# Fitting a nanobody to protein-glutamate methylesterase

How does a binder grip a surface that mixes greasy side chains, positive charges and exposed backbone? This site on protein-glutamate methylesterase offers all three. Its nonpolar groups need covering, its arginines need compatible neighbours, and any backbone that is shielded from water needs a new hydrogen-bond partner.

The target's sequence: MEYSSSLPRDGRTIVVIGSSTGGARTLEVIFSQFPLVDAAVILVQHMPHSMNNALCRHIEEISFMETGIAEDGEAIEHGKVYVAPSDLHLKLIKNRTISLFDDRKVQYVRPSIDVAMTSLERRENDRVAGVILSGMGSDGAEGICHIKSIGGTTYAQALRTCAIHYMPRAAFATGRVDEMLPPEGIRENLIRFAGIL

The starting binder, a 113-residue nanobody: EVQLVESGGGVVQPGGSLRLSCVASRIDVSLEIMAWYRQTPGNQRDWLATITDGGKTYYADSVKGRFTVSRDNAKNTVYLQMNSLRPEDTALYYCRDGEYNYWGQGTLVTVSS

Predicted structure:
Amino acid sequence: MEYSSSLPRDGRTIVVIGSSTGGARTLEVIFSQFPLVDAAVILVQHMPHSMNNALCRHIEEISFMETGIAEDGEAIEHGKVYVAPSDLHLKLIKNRTISLFDDRKVQYVRPSIDVAMTSLERRENDRVAGVILSGMGSDGAEGICHIKSIGGTTYAQALRTCAIHYMPRAAFATGRVDEMLPPEGIRENLIRFAGIL
Amino acid sequence: EVQLVESGGGVVQPGGSLRLSCVASRIDVSLEIMAWYRQTPGNQRDWLATITDGGKTYYADSVKGRFTVSRDNAKNTVYLQMNSLRPEDTALYYCRDGEYNYWGQGTLVTVSS
């Protein structure tokens, strides 16, 4: 018997959200009163290091999700938002363990959305979603292709709702975005994807 | 409501050509990023080509060199020119807009052996 929105006990549901210029307003809409969901959320926001703590505190204040800066070697848990720290790349090892590393910039940024998304694997009991929000450049486009190739679900912010639409436009151009949605629609679809705890 | 209407599908022999049209209403295709997809029974829709509002085009490897996306802004229409058609190109073909995330109803292309 299959559940429409649930996984076996040892599986992971993972959402990776990529965001850049103009993304803070979208994150506000997505996370405002965001319920405690049955998924681990990885947030890659292009921002200066000085903004890391402020973003984490804000998301935790407006949502029901425990939020913090991702730590090297940390095992992901459902019900949490992990913010990728500035100046390091983040990847997941076997869809379970956060690995932070200092390497050259990808797409002129560090952390790169592509690095985080392409680290995810197809695993029988895991579910994966990728989301691209407002931003400059094309970071995340390769990542969206990868998420789709491993059987994941992909969303990008509707272009008309973006302050800066180049990142979701680049994602759309790959042909691998399942739905282009306004911020409220992304919120609704992520809740449906993950399920409320 | 935004509508996208595909046409130009039909039956064609291998090696033949077809041009598909996607006529849009209530959106201006010159301001849109537009894409073509196709679907075979039991499978998800496969992306084929994208044309941006600036006219830049992108293609899936499976159709690169054989398919060309273009548009005619005066007719508010996006085209997919399909050359060197193969039996595996048999599918229901859809256009999609990137701004409003609407899909057309599809037009059937059959490449007979």

Residues are numbered sequentially along each chain, not by an antibody scheme. All structures and binding outcomes here are computed, not measured.

At the start, binder Ile33 and Ala35 in CDR1 cover the target's helical Phe172. In CDR2, Thr50 and Tyr58 meet target Ala173, while Thr52 and Asp53 engage target Arg169. Framework residues Tyr37 and Trp47 lie by target Gly175, and CDR3 reaches from target Leu159 to Met180. Each trial alters the baseline, the best design so far.

## Trial 1

What happens when binder Tyr58 goes to Asp and Arg96 to Asn? Tyr58 rests on target Ala173. Arg96, in CDR3, lies against target Phe172 and hydrogen-bonds to the backbone of target Val177 and Asp178.

The modelled interface deteriorates sharply, and the binder cannot be placed reliably. Asn is probably too short to do arginine's jobs, and Asp is a poor cover for alanine, but either could be responsible.

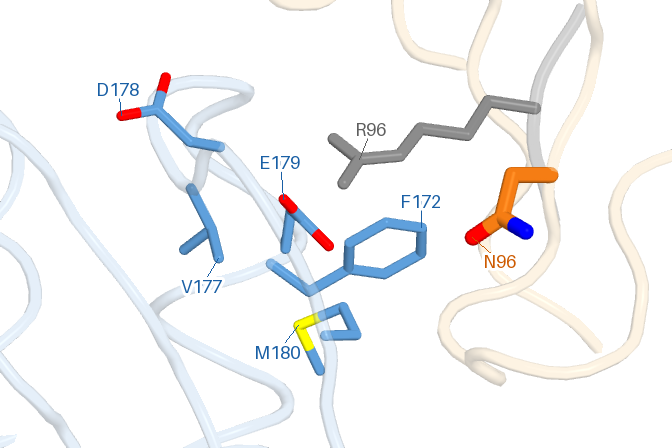
Arg96 to Asn near target Phe172, Val177 and Asp178, with the old side chain gray, the new one orange and the target's residues blue. In every panel, a dashed line is a polar contact in that particular model; the text counts only contacts that most of the models share.

## Trial 2

Binder Ile33 sits against target Phe172 and Ala173. How does a change of Ile33 to Trp fare?

Predicted affinity decreases, and the binding position becomes uncertain. A rigid double ring may not fit where isoleucine does.

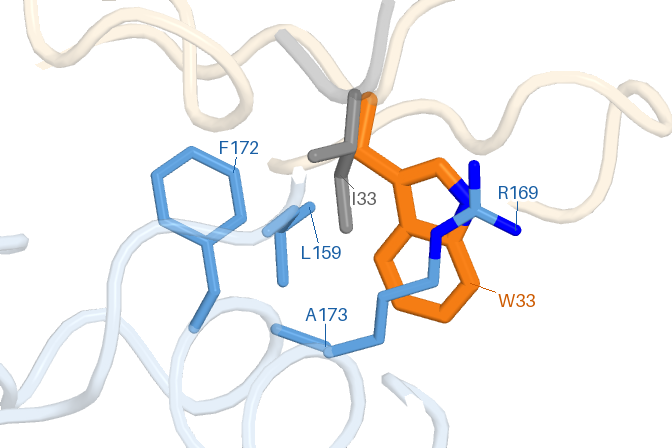
Ile33 to Trp beside target Leu159, Arg169, Phe172 and Ala173.

## Trial 3

And if binder Ile33 goes to Met, while Tyr100 in CDR3, which leans on target Arg160, goes to Thr?

Predicted affinity stays about level. Met33 keeps Phe172 and Ala173 and also reaches target Leu159 and Arg169, whereas Thr100 makes no lasting contact. Smaller gains and losses appear at binder positions 52, 99 and 101. A flexible chain seems to fit at 33, though the two changes may offset each other. The baseline stays.

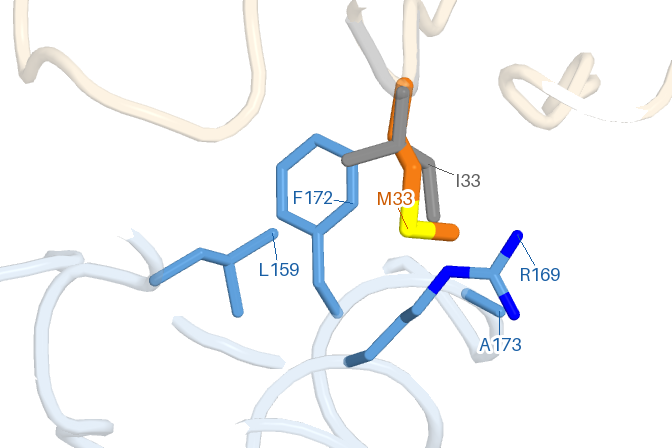
Ile33 to Met among target Leu159, Arg169, Phe172 and Ala173.

## Trial 4

Binder Arg96 touches target Phe172 and bonds to the backbone at 177 and 178. What does Arg96 to Lys do, with the positive charge retained?

This variant is predicted to bind far worse, with no dependable placement. Charge alone is evidently not enough. Arginine's flat guanidinium group can donate hydrogen bonds to neighbouring carbonyls together, a geometry that lysine's single amino group probably cannot match.

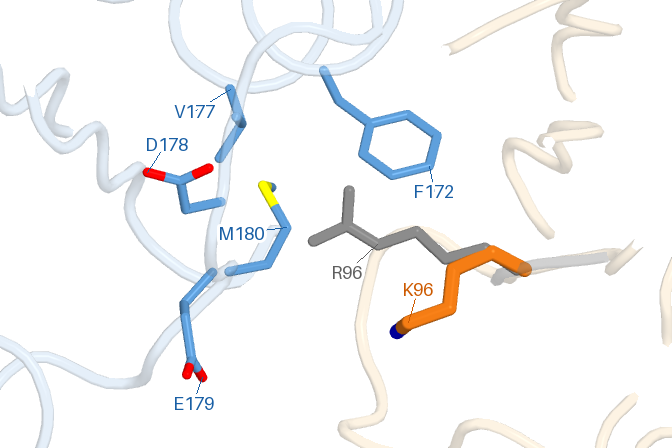
Arg96 to Lys, laid onto the earlier design's pose, near target Phe172, Val177 and Asp178.

## Trial 5

What follows from binder Met34 to Ile with Tyr100 to Asn? Met34, in CDR1, only grazes target Phe172, and Tyr100 lies along target Arg160.

The predicted effect is negative, and the model settles on no clear arrangement. With two changes and no trustworthy contacts, the cause remains open.

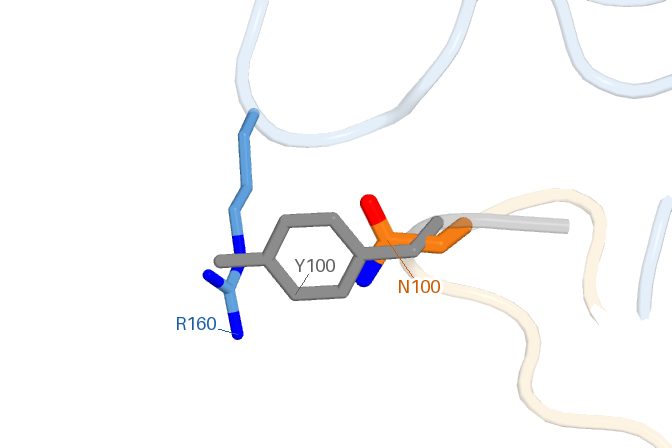
Tyr100 to Asn beside target Arg160.

## Trial 6

Binder Gly54 in CDR2 brushes target Arg169, and Gly98 in CDR3 brushes target Leu159, Phe172 and Met180. What comes of Gly54 to Ser and Gly98 to Arg?

The result is expected to be a much weaker binder, and its position is unresolved. Glycine fits tight spaces and unusual backbone angles, so either added side chain could crowd the interface or distort a loop.

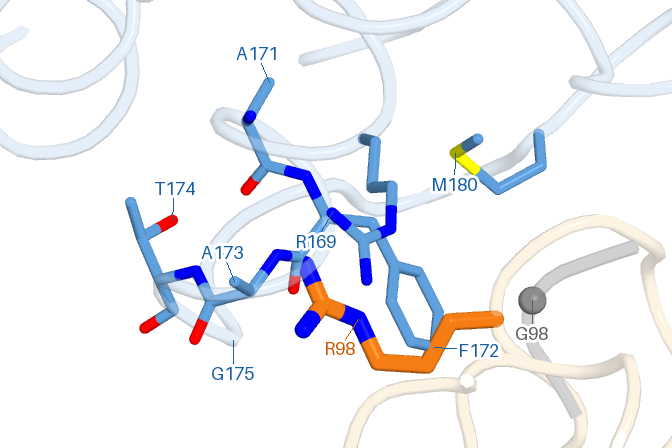
Gly98 to Arg, laid onto the earlier design's pose, near target Arg169, Phe172, Ala173 and Met180.

## Trial 7

Binder Thr52 touches and hydrogen-bonds to target Arg169, while Arg96 links target Phe172 with the nearby backbone. How does the design respond to Thr52 to Gln and Arg96 to Phe?

Predicted affinity decreases steeply, and no credible complex emerges. Phe could lie against another ring but cannot donate arginine's hydrogen bonds, which may explain the loss. Gln52's share is unknown.

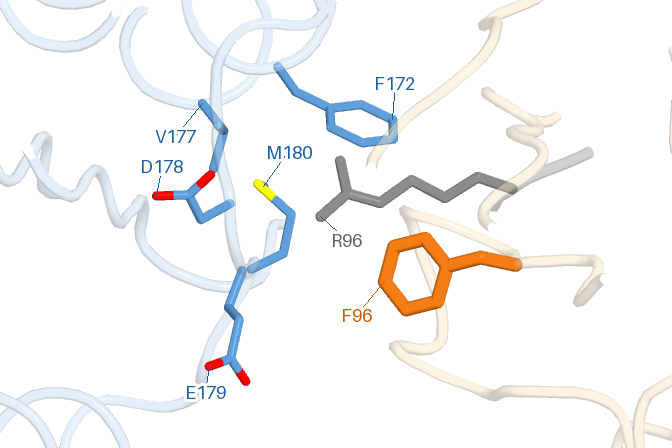
Arg96 to Phe near target Phe172, Val177 and Asp178.

## Trial 8

Binder Tyr100 rests on target Arg160. What is the effect of Tyr100 to Trp?

The predicted effect is neutral, so the baseline keeps Tyr. Trp100 rests on the same arginine. Either ring can offer a flat face to that side chain, and the extra area seems to add nothing.

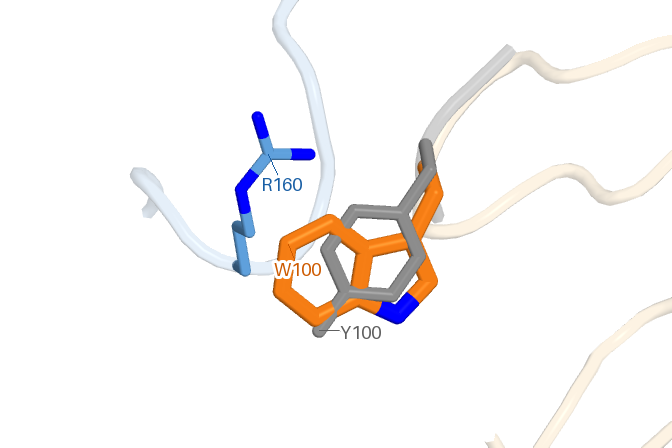
Tyr100 to Trp against target Arg160.

## Trial 9

What about binder Arg96 to Met with Glu99 to Val? Arg96 holds target Phe172 and the adjoining backbone. Glu99, in CDR3, touches target Leu159 and Arg160 and hydrogen-bonds to the latter's backbone.

The modelled interface deteriorates greatly, leaving no reliable pose. Met mimics arginine's nonpolar stem but lacks its polar tip. That could account for the result, so little can be concluded about Val99.

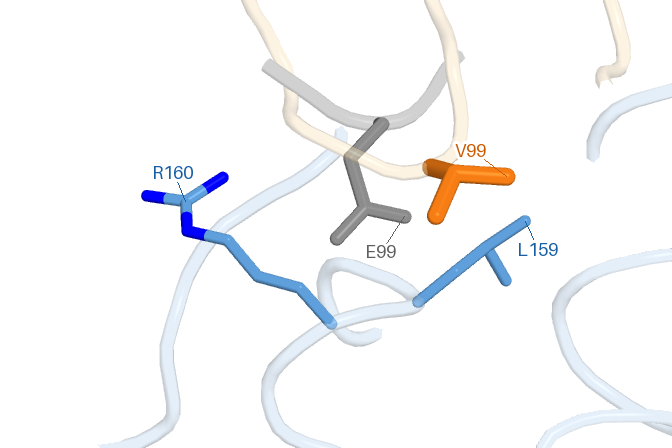
Glu99 to Val beside target Leu159 and Arg160.

## Trial 10

Binder Asn101, in CDR3, touches Met180 on a target strand. What does Asn101 to Asp bring?

Predicted affinity increases greatly, and this becomes the baseline. Asp101 keeps the contact and adds a hydrogen bond to the backbone of Met180. Asp is nearly the same shape as Asn, but its charged carboxylate is a stronger acceptor for a backbone NH, the likely source of the gain.

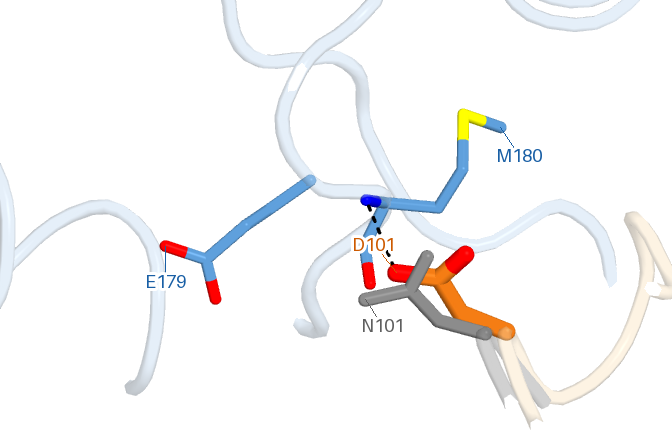
Asn101 to Asp beside target Glu179 and Met180.

## Trial 11

How do binder Asp28 to Ile and Glu99 to Thr play out? Asp28, in CDR1, has no persistent target contact. Glu99 now touches target Leu159 and bonds to the backbone of target Arg160.

The modelled interface improves, and both changes are carried forward. Ile28 also stays clear of the target, and Thr99 only skims target Ala158, Leu159 and Arg160. Meanwhile binder Glu32 gains contact and a hydrogen bond with target His165. The loops may have settled differently, but neither change can be credited alone.

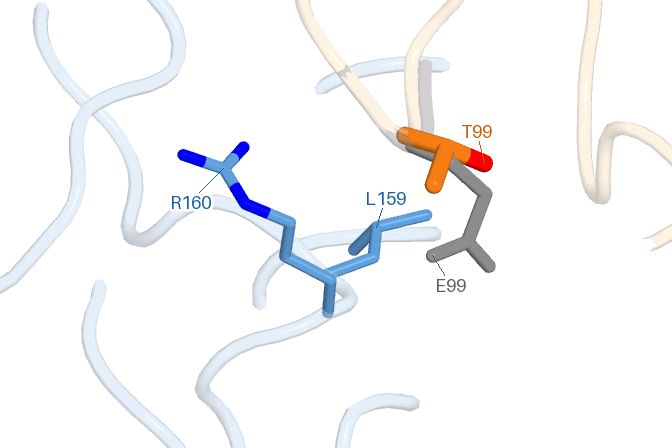
Glu99 to Thr near target Leu159 and Arg160.

## Trial 12

Binder Glu32, in CDR1, now bonds to target His165, and Tyr100 still lies on target Arg160. What results from Glu32 to Arg and Tyr100 to Asn?

The pair is predicted to bind much worse. Arg32 holds no steady contact, and binder Thr52 stops packing against target Arg169, although Asn100 touches and hydrogen-bonds to Arg160. A positive charge may be unwelcome near the target's arginines, but Asn100 has now appeared in two setbacks and could share the blame.

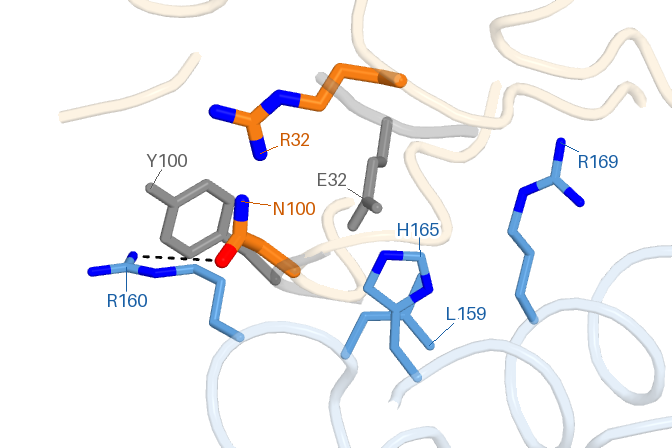
Glu32 to Arg and Tyr100 to Asn, with target Leu159, Arg160, His165 and Arg169.

## Trial 13

What if the only change is binder Glu32 to Tyr, at that same contact with target His165?

The predicted effect is negative. Tyr32 touches target Leu159 and His165 but makes no hydrogen bond. Together with the previous trial, this suggests that an acid suits this positively charged neighbourhood better than added bulk.

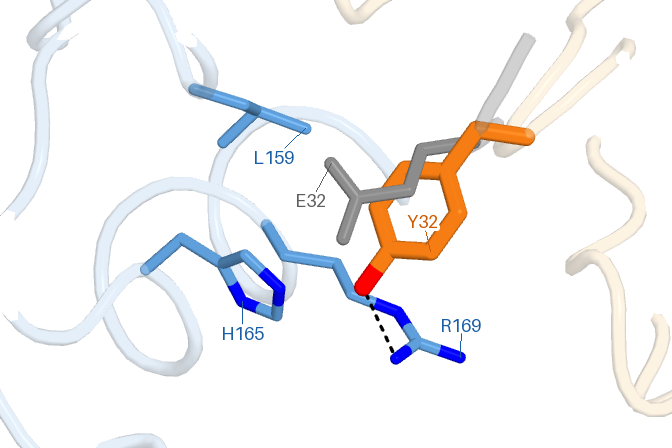
Glu32 to Tyr near target Leu159, His165 and Arg169.

## Trial 14

On the current baseline, what do binder Tyr58 to Ser and Arg96 to Asn do? Tyr58 covers target Ala173, and Arg96 joins target Phe172 to the backbone at 177 and 178.

Predicted affinity decreases drastically, with no trustworthy placement. The gains elsewhere do not rescue this pair. Losing arginine is a plausible cause, while Tyr58's own importance remains untested.

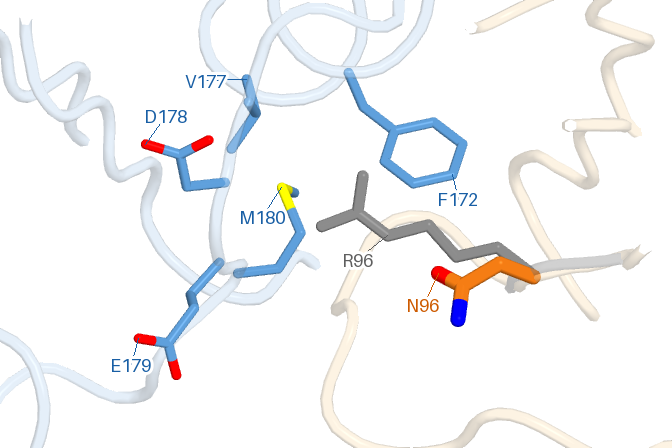
Arg96 to Asn, laid onto the earlier design's pose, near target Phe172, Val177 and Asp178.

## Trial 15

Binder Met34 grazes target Phe172, and Thr99 skims target Ala158, Leu159 and Arg160. Where do Met34 to Ile and Thr99 to Ala lead?

This design is expected to be a stronger binder and becomes the baseline. Ile34 still only grazes Phe172. Binder Ala99 and Gly98 now form backbone-to-backbone hydrogen bonds with target Arg160 and Leu159, respectively. Binder Glu32 lets go of His165, so that contact appears dispensable. A smaller side chain at 99 may let the two backbones approach, though Ile34 could also contribute.

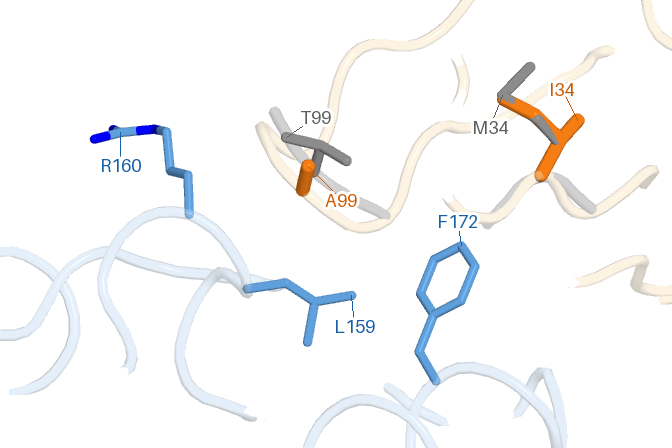
Thr99 to Ala and Met34 to Ile, with target Leu159, Arg160 and Phe172.

## Trial 16

What happens with binder Arg96 to Ser and Gly98 to Leu? Arg96 retains its hold on target Phe172, Val177 and Asp178, and Gly98 pairs with the backbone of target Leu159.

The predicted effect is strongly negative, and the binder has no well-defined position. Ser is probably too short to reach arginine's partners, and Leu may push the paired backbones apart. Their effects cannot be separated.

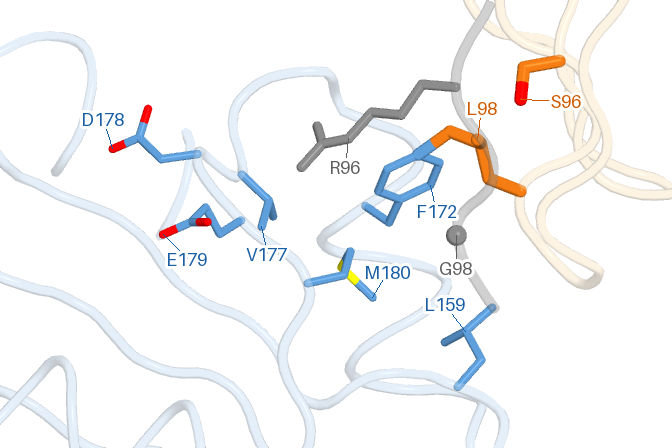
Gly98 to Leu and Arg96 to Ser, with target Leu159, Phe172, Val177 and Asp178.

## What the target asks of a binder

The best design comes from trial 15. Relative to the start, it carries Asp28 to Ile, Met34 to Ile, Glu99 to Ala and Asn101 to Asp. It is predicted to bind far better, with a confidently modelled interface.

Its sequence: EVQLVESGGGVVQPGGSLRLSCVASRIIVSLEIIAWYRQTPGNQRDWLATITDGGKTYYADSVKGRFTVSRDNAKNTVYLQMNSLRPEDTALYYCRDGAYDYWGQGTLVTVSS

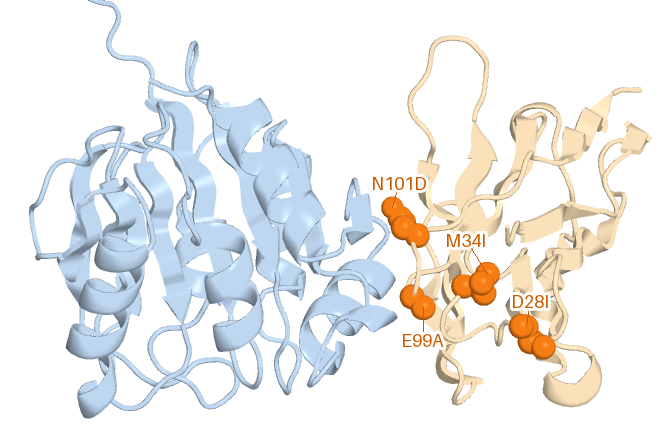
The whole final complex, with the target pale blue, the binder pale orange and side chains that differ from the start as orange spheres.

The predictions favor a CDR3 that hydrogen-bonds to the target's backbone. Binder Arg96 serves target Val177 and Asp178 while covering Phe172, and Asp101 serves target Met180. Gly98 and a small residue at 99 pair with target Leu159 and Arg160. Either Tyr or Trp at binder position 100 can lie on Arg160.

Around the target helix, the favored design keeps aliphatic side chains at binder positions 33 and 35 for Phe172, Thr50 and Tyr58 for Ala173, and Thr52 and a salt-bridging Asp53 for Arg169. Framework Tyr37 and Trp47 also persist, though most of these contacts are never tested individually.

The predictions argue against replacing binder Arg96, even with Lys, and against Trp at 33 or Tyr in place of Glu32. On the weaker evidence of paired changes, they also disfavor Arg at 32, Asn at 100 and large side chains at 98.